A loop glutamine near the end of the target chain dominates this site: several residues of the binder's third loop meet it at once, partly through backbone hydrogen bonds. Around it lie exposed phenylalanines, a lysine pair and an acidic patch. The target is a RES domain-containing protein from Bacteroidota, and the sequence shown may be one domain of it. The binder is a nanobody. All structures and binding outcomes here are computed from predicted interfaces; none has been measured.

Target sequence: MAYSIIEQQTLDIDVFFKDRVKYIHVASAGGSLPKVISENDINNNAFSIFVESLPSLFEIEINPNLVDLIDLNPNDVDMYLADFVKMAKKGFYSYDKTQLGSFDNRFFHLVARPKGQNRLSIKNNINLLTIDNNLPDDFKQFNLFKFCKKGL
Starting nanobody: EVQLVESGGGLVQAGDSLRLSCTASGRTFSIKLVAWFRQAPGKEREFVSVIILSSGSTDYADSVRGRFSISADSAKNTVYLQMNSLKPEDTAVYYCAVPRFPVEDDREDEGAYKHWGQGTQVTVSS

This is the structural model for those sequences.
């Protein structure tokens, strides 16, 4: 069973997957998800529970382009960043939807990423989705759906 | 917060020229590129042109390449779209737009753009 359209419209879903080089976290922010991701609901829900047990081992870097959005109120900045910083400290490249309030908009941006040469390595029984194309790891926005096509 | 206002639209004859302006106000220091889009009645909004403010680099939809020219006056916080050799199929509401975050690929995709003007009508009669 996939995440339903109602679930996607009403929930901020924490989605986890890999590309060829990195572990990825995406906040859906009430927007549509690529079909290959939304169909992975069972494994994603199980993995989300596991992620809470991971230690915060990584130094991180925050997207400098967020200044226009979140510099106006320091308390709001910290609250906005908290979940993305948590994921990056656990070793995930953590992305948010760029256009909030638009269900069909497909653009996302990196909020926080781990720094350094160390990479997250996870050994468990949960089969995490792996996509064939690497997501951009710079701080520019991109169309997530172009990287998450089925049958590439 | 960024606000965009288009101006310069009107009714013209085929073959005429028209110059549109897009004036930005508010937090304009964050604007790195400006695009023009247009929407004809009953059609989806389509990309027209883009300018990268730092480099002056420009791009155009194939349907307008060679006829339209985009330029910027940073002192006035204004981007211009010079439209020459106008055709009836250029009839549309023209919008300027800026993205919230830098975009490199997909500058033609309206989904990359956060801030939009109200639009200015261009009507080209045959």
């Amino acid at each position: 069973m996939a995440y339903s359209i109602i679930e996607q419209q009403t929930l901020d879903i924490d989605v986890f997957f890999k590309d060829r080089v990195k572990y990825i976290h995406v906040a859906s922010a009430g927007g549509s998800l690529p079909k290959v991701i939304s169909e992975n609901d069972i494994n994603n829900n199980a993995f989300s529970i596991f992620v809470e047990s991971l230690p915060s081992l990584f130094e991180i870097e925050i997207n400098p382009n967020l200044v226009d959005l979140i510099d106006l109120n320091p308390n709001d900045v910290d609250m906005y960043l908290a979940d993305f910083v948590k994921m990056a400290k656990k070793g995930f490249y953590s992305y948010d939807k760029t256009q909030l309030g638009s269900f069909d908009n497909r653009f996302f941006h990196l909020v926080a990423r781990p720094k350094g040469q160390n990479r997250l390595s996870i050994k468990n029984n949960i089969n995490l989705l792996t996509i064939d194309n690497n997501l951009p790891d710079d701080f520019k926005q991109f169309n997530l759906f172009k990287f998450c096509k089925k049958g590439l | 917060e960024v606000q965009l206002v288009e101006s310069g639209g009107g009714l013209v004859q085929a073959g005429d020229s028209l110059r549109l302006s897009c004036t930005a106000s508010g937090r304009t220091f964050s604007i790195k590129l400006v695009a023009w889009f247009r929407q004809a009645p009953g059609k989806e909004r389509e990309f027209v042109s883009v300018i990268i403010l730092s480099s002056g680099s420009t791009d155009y939809a194939d349907s307008v390449r060679g006829r339209f020219s985009i330029s910027a006056d940073s002192a006035k916080n204004t981007v211009y779209l010079q439209m020459n050799s106008l055709k009836p199929e250029d009839t549309a509401v023209y919008y300027c737009a800026v993205p919230r975050f830098p975009v490199e690929d997909d500058r033609e995709d309206e989904g990359a753009y956060k801030h939009w003007g109200q639009g200015t009508q261009v009507t080209v009669s045959s």

Numbering runs sequentially along each chain. The glutamine is Gln141 of the target. In the starting model, the binder's CDR3 covers it with Phe101, Pro102, Val103 and Ala112. Nearby, Glu104 pairs with target Lys140, Asp106 with target Lys146, and Asp109 rests against target Phe107. This starting design is the first baseline.

For phenylalanine 29 to leucine with proline 102 to valine, predicted binding to the target is far lower. Phe29, in CDR1, has no lasting contact with the target. Pro102, in CDR3, lies against target Asn65 and Lys140 and shares a backbone hydrogen bond with Gln141. The variant has no reliable modelled placement. Valine lacks proline's rigid ring, which may matter here, but the two mutations are not separated. The baseline stays.

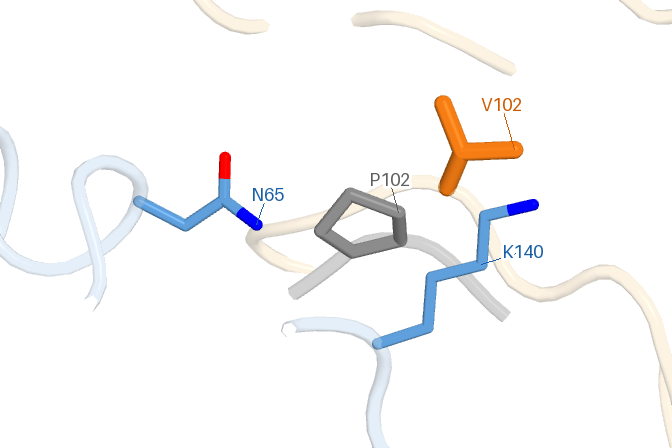
Proline 102 to valine near target Asn65 and Lys140, laid onto the earlier pose, with the old side chain gray, the new one orange and the target's residues blue. The close-ups each come from a single predicted structure, whose polar contacts are dashed; the text counts only contacts that most of the models share.

The alanine 112 to leucine mutant should bind the target much less avidly than the baseline. Ala112, late in CDR3, sits against target Phe107 while its backbone hydrogen-bonds to Gln141. With leucine, the model no longer settles on a dependable pose. The likely reason is size: leucine is much bulkier than alanine in a close-fitting spot. The baseline is unchanged.

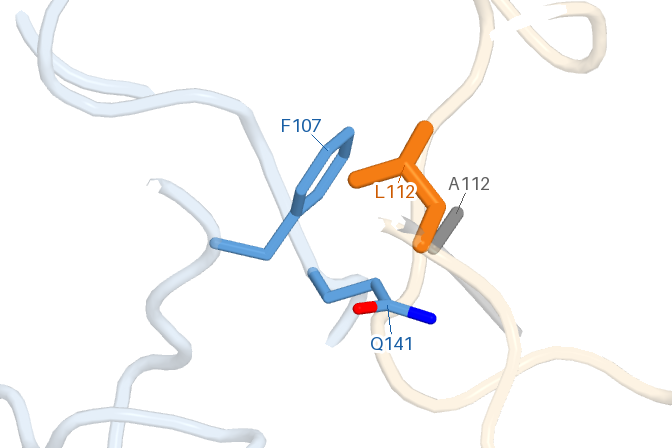
Alanine 112 to leucine beside target Phe107 and Gln141, laid onto the earlier pose.

Computed interface for phenylalanine 101 to methionine with proline 102 to glutamine: likely far worse than that of the baseline. Phe101 lies among target Asn65, Leu66, Thr98, His109 and Gln141, and its backbone hydrogen-bonds to Gln141. Pro102 makes the contacts already described. No trustworthy pose remains to show what replaces them. Losing an aromatic ring and a rigid proline together plausibly hurts, though neither loss can be blamed alone. The baseline stands.

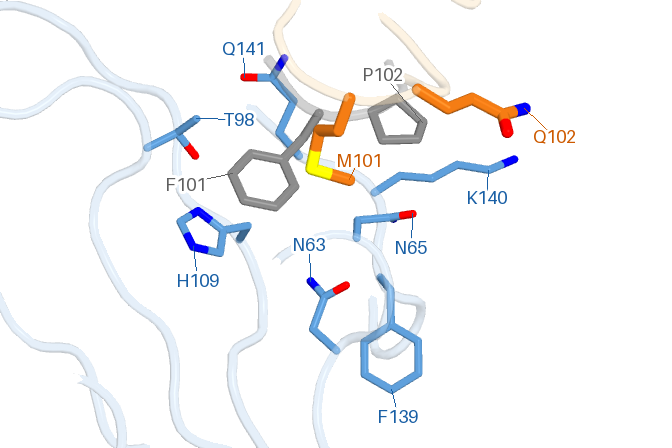
Phenylalanine 101 to methionine and proline 102 to glutamine near target Asn65, His109, Lys140 and Gln141, laid onto the earlier pose.

Annotation for aspartate 109 to glutamate: strongly affinity-reducing, by prediction. Asp109, in CDR3, rests against target Phe107, and the variant's placement cannot be trusted. Glutamate keeps the negative charge but is one carbon longer, so the added length is the probable problem. The mutation is not carried forward.

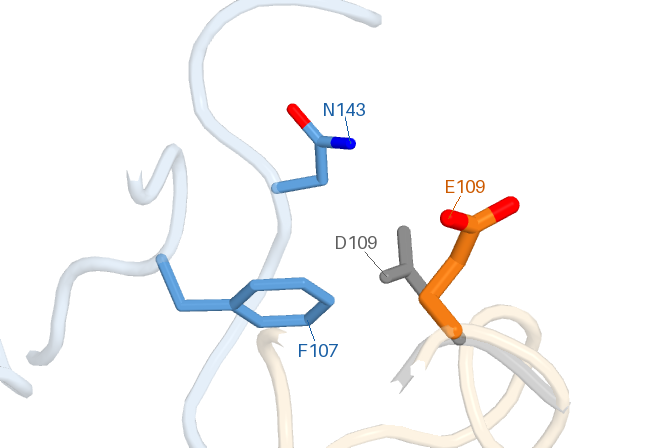
Aspartate 109 to glutamate near target Phe107 and Asn143, laid onto the earlier pose.

The variant with proline 99 to threonine and glutamate 104 to tyrosine, modelled in complex with the target, is seemingly a stronger binder. Both positions are in CDR3. Pro99 only grazes Gln141, whereas Thr99 hydrogen-bonds to it. Glu104 gives up its salt bridge with Lys140; Tyr104 instead lies against target Pro136, Asp138, Phe142 and Phe147 and shares a backbone hydrogen bond with Gln141. An aromatic ring plausibly suits this phenylalanine-rich pocket better than a charge. Some packing by Arg100 and Phe101 is lost, and the gain belongs to the pair. Both mutations enter the new baseline.

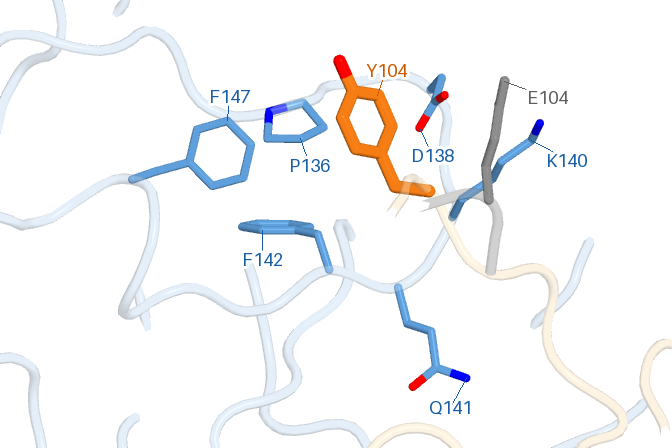
Glutamate 104 to tyrosine among target Pro136, Asp138, Lys140, Gln141, Phe142 and Phe147.

Tyrosine 113 to valine: a far worse binder, by prediction. Tyr113, near the end of CDR3, reaches target Gln99 through a backbone hydrogen bond. Valine has a backbone too, so that contact alone doesn't explain the size of the drop, and the variant's pose is too uncertain to help. Loss of the large aromatic side chain may unsettle the loop. The baseline keeps Tyr113.

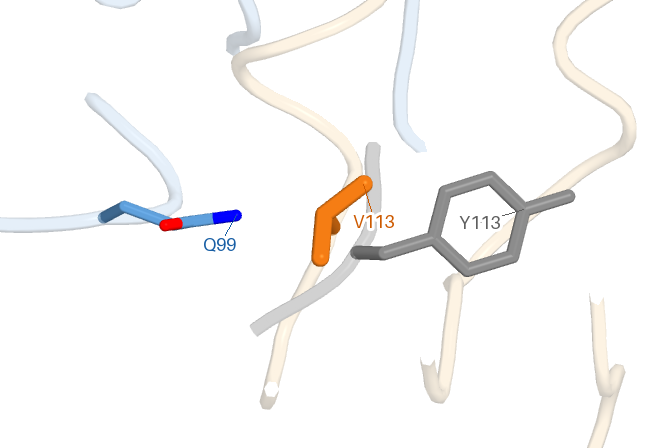
Tyrosine 113 to valine near target Gln99, laid onto the earlier pose.

For valine 103 to methionine, predicted binding to the target is lower. Val103, in CDR3, sits against Gln141, and so does Met103. The differences are next door: Arg100 loses its side-chain hydrogen bond to the backbone of target Asp68, and Tyr104 loses contact with Asp138. Methionine's longer side chain may disturb these neighbors. The baseline is retained.

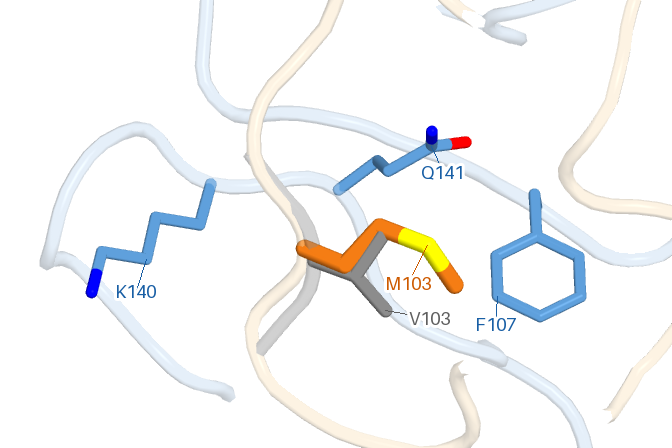
Valine 103 to methionine near target Phe107, Lys140 and Gln141.

The tyrosine 104 to glutamate and aspartate 105 to glutamine mutant should bind the target much less avidly than the baseline. Glu104 regains the salt bridge with Lys140 but forfeits Tyr104's contacts with Pro136, Asp138, Phe142 and Phe147, and the backbone bond to Gln141. Residue 105 is peripheral in both models, moving from slight contact with Lys146 to slight contact with Phe147. One salt bridge seems poor payment for the aromatic packing, though the mutations came together. The baseline holds.

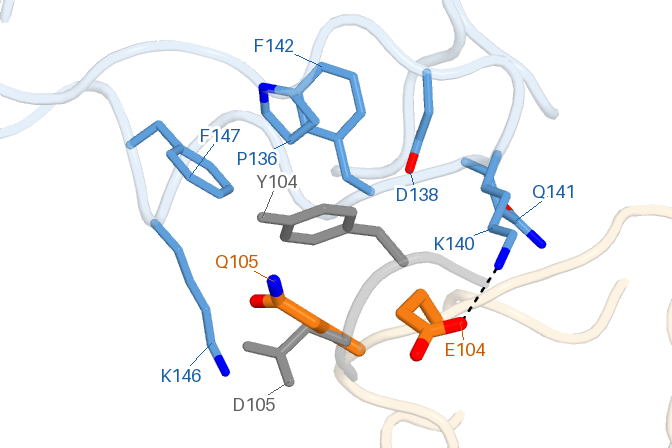
Tyrosine 104 to glutamate and aspartate 105 to glutamine near target Pro136, Lys140, Phe142, Lys146 and Phe147.

Computed interface for phenylalanine 29 to isoleucine: likely equal to that of the baseline. Neither side chain at this CDR1 position keeps a lasting contact with the target, which fits the flat result. The mutation is not adopted.

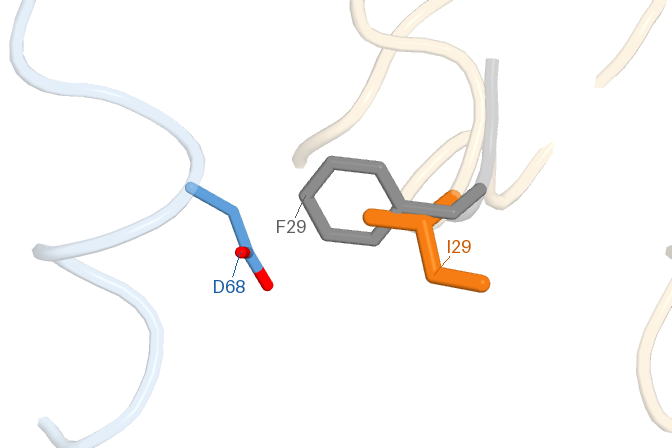
Phenylalanine 29 to isoleucine, with target Asp68 the nearest residue drawn.

Annotation for arginine 100 to leucine: affinity-enhancing, by prediction. In CDR3, Arg100 hydrogen-bonds through its side chain to the backbone of Asp68; Leu100 makes only slight contact there. Meanwhile Arg27, in CDR1, forms a salt bridge with Asp68. The contacts don't settle the cause, but an uncharged side chain may be cheaper to hold at the interface than arginine. Leu100 joins the baseline.

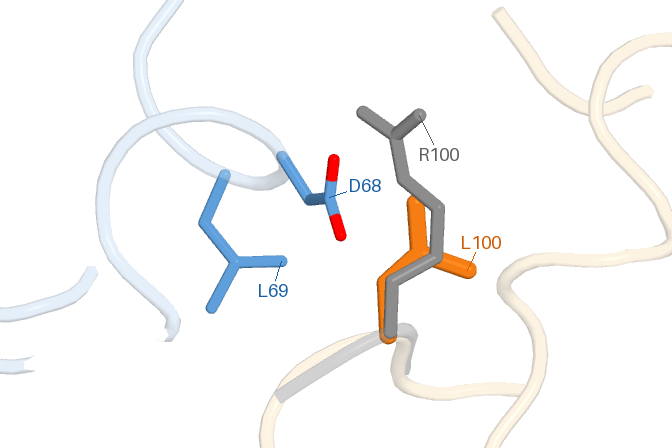
Arginine 100 to leucine beside target Asp68 and Leu69.

The variant with tyrosine 104 to glutamine and aspartate 109 to glycine, modelled in complex with the target, is seemingly a much weaker binder. Gln104 keeps the backbone bond to Gln141, touches Pro136 and Lys140 and hydrogen-bonds to Asp138, but it loses Phe142 and Phe147. Gly109 leaves little contact with Phe107. A new hydrogen bond from Asp106 to target Asn143 doesn't make up the difference. Lost nonpolar contact is a plausible cause, with the shares of the two mutations unknown. The baseline remains.

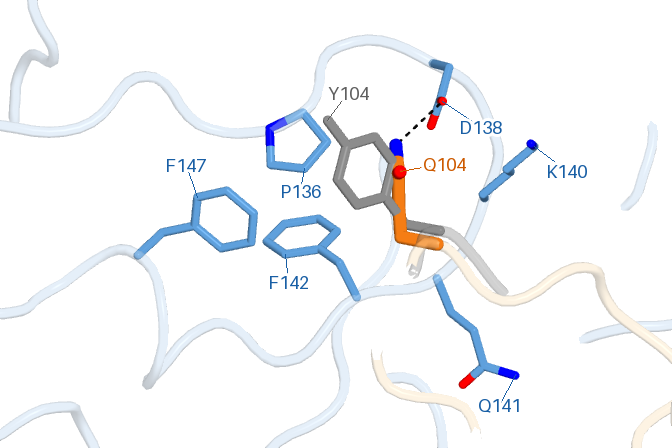
Tyrosine 104 to glutamine near target Pro136, Asp138, Lys140, Gln141, Phe142 and Phe147.

Arginine 107 to glutamate: no real change in predicted binding. This CDR3 residue has no lasting contact with the target in either form, so even a reversed charge matters little. The Arg27 salt bridge with Asp68 and Phe101's contact with Lys140 both disappear, without visible cost. Arg107 stays in the baseline.

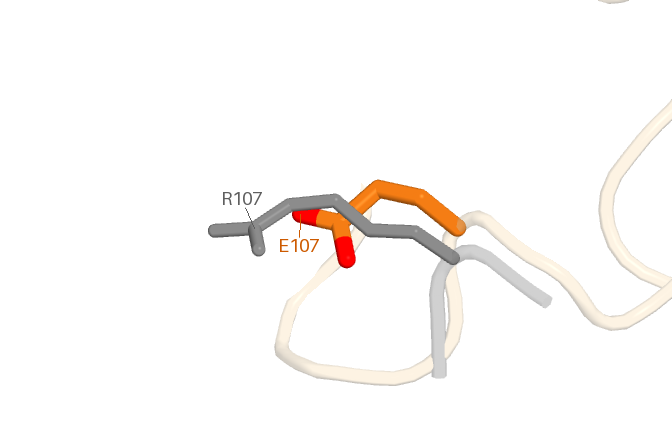
Arginine 107 to glutamate, with no target residue close enough to be drawn.

For serine 55 to aspartate with tyrosine 104 to threonine, predicted binding to the target is lower. Residue 55, in CDR2, stays clear of the target before and after. Thr104 only brushes Lys140, so Tyr104's whole set of contacts is gone. Threonine is probably too small to fill the tyrosine's place, though the pairing leaves some doubt. The baseline is kept.

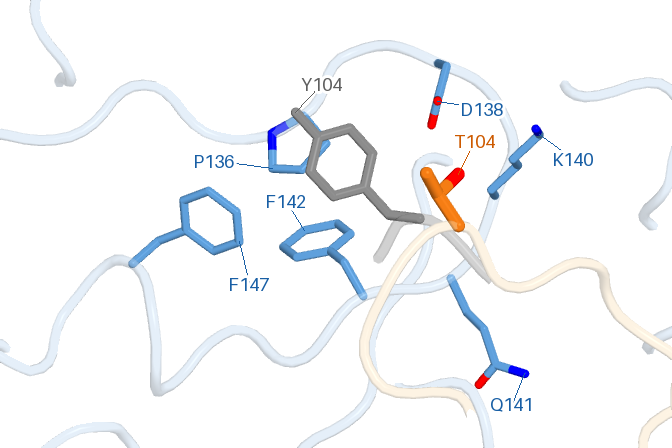
Tyrosine 104 to threonine near target Pro136, Asp138, Lys140, Gln141, Phe142 and Phe147.

The threonine 99 to valine mutant should bind the target much less avidly than the baseline. Thr99 hydrogen-bonds to Gln141; Val99 merely skims it. Valine is close to threonine in size but has no hydroxyl, so the lost hydrogen bond is the likely reason. The Arg27 salt bridge with Asp68 also goes, a loss that cost nothing visible in the arginine 107 variant. Thr99 stays.

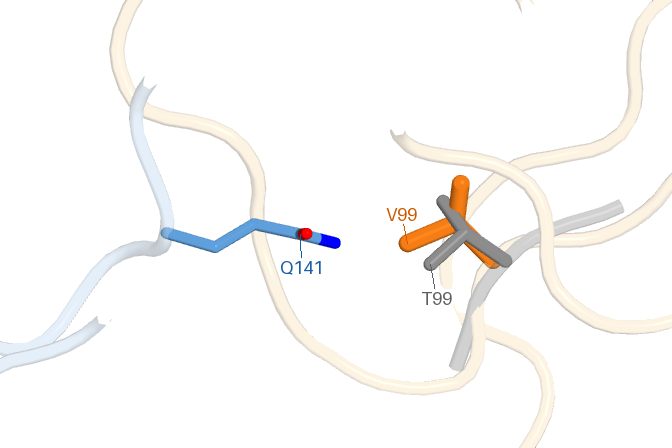
Threonine 99 to valine beside target Gln141.

Computed interface for proline 102 to leucine with tyrosine 104 to methionine: likely far worse than that of the baseline. Pro102's contacts with Asn65, Lys140 and Gln141, and Tyr104's with the phenylalanine pocket, have no dependable counterpart in the variant. Both replacements are nonpolar, so greasiness alone evidently isn't enough; the proline ring, the aromatic ring or both may be needed. The baseline is untouched.

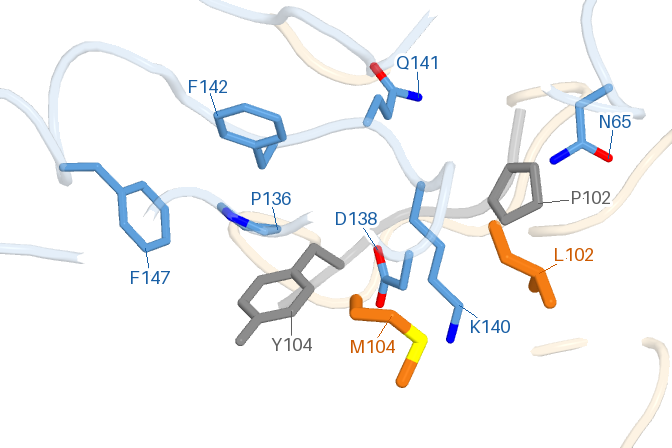
Proline 102 to leucine and tyrosine 104 to methionine near target Asn65, Lys140, Gln141, Phe142 and Phe147, laid onto the earlier pose.

Annotation for lysine 114 to leucine: affinity-reducing, by prediction. At the end of CDR3, both Lys114 and Leu114 lie against target Gln99. The lysine's positive charge is gone, however, and with acidic Asp68 in the neighborhood that is a reasonable explanation. Arg27's salt bridge with Asp68 is lost as well. Lys114 remains in the baseline.

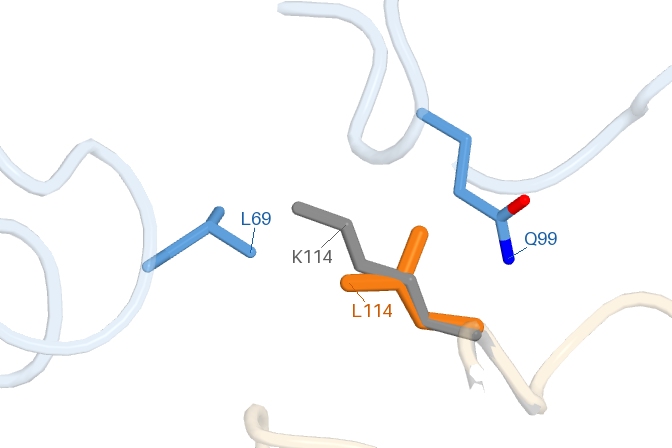
Lysine 114 to leucine near target Leu69 and Gln99.

The variant with phenylalanine 29 to serine and serine 54 to aspartate, modelled in complex with the target, is seemingly a stronger binder. Neither residue, one in CDR1 and one in CDR2, has a lasting contact with the target before or after, and the Arg27 salt bridge with Asp68 is lost. The contacts therefore don't explain the gain, and it can't be divided between the two. Both mutations join the baseline.

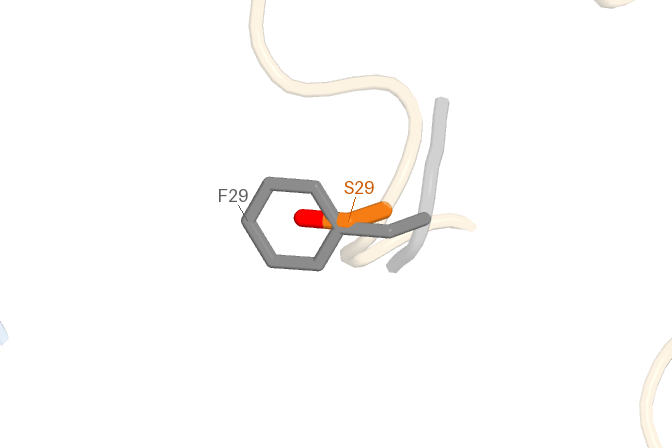
Phenylalanine 29 to serine, with no target residue close enough to be drawn.

That baseline is the best design overall, and it is predicted to bind far better than the start. It carries Ser29, Asp54, Thr99, Leu100 and Tyr104. In its model, Arg27 pairs with target Asp71, Lys114 pairs with Asp68, and Leu100 rests against Val67.

Best design: EVQLVESGGGLVQAGDSLRLSCTASGRTSSIKLVAWFRQAPGKEREFVSVIILDSGSTDYADSVRGRFSISADSAKNTVYLQMNSLKPEDTAVYYCAVTLFPVYDDREDEGAYKHWGQGTQVTVSS

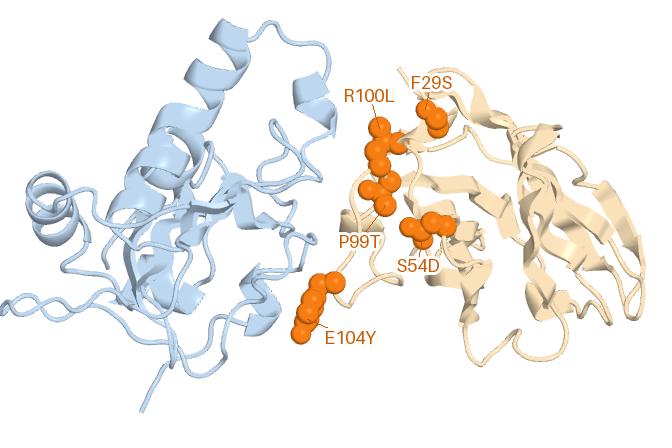
The whole complex, target pale blue and binder pale orange, with the side chains that differ from the start as orange spheres.

The predictions favor a CDR3 built around Gln141. Position 99 wants a hydroxyl that can hydrogen-bond there, as valine's failure shows. Position 104 favors tyrosine against Pro136, Phe142 and Phe147: glutamate, glutamine, threonine and methionine all fare worse, though always alongside another mutation. Proline at 102 is likewise best kept, with the same caveat, and Phe101 is probably worth keeping, though it was changed only together with Pro102. Position 112 needs to stay small, 103 compact, 109 a short acid and 113 a tyrosine. Leucine beats arginine at 100, while a positive charge at 114 suits the acidic patch of Asp68 and Asp71. Glu1 of the binder sits near Asp71 with the same charge, an untested liability. What to avoid is extra bulk near Phe107, and trading aromatic contact for a lone salt bridge to Lys140. Residues 29 and 107 tolerate change, so they matter less than the loop's core.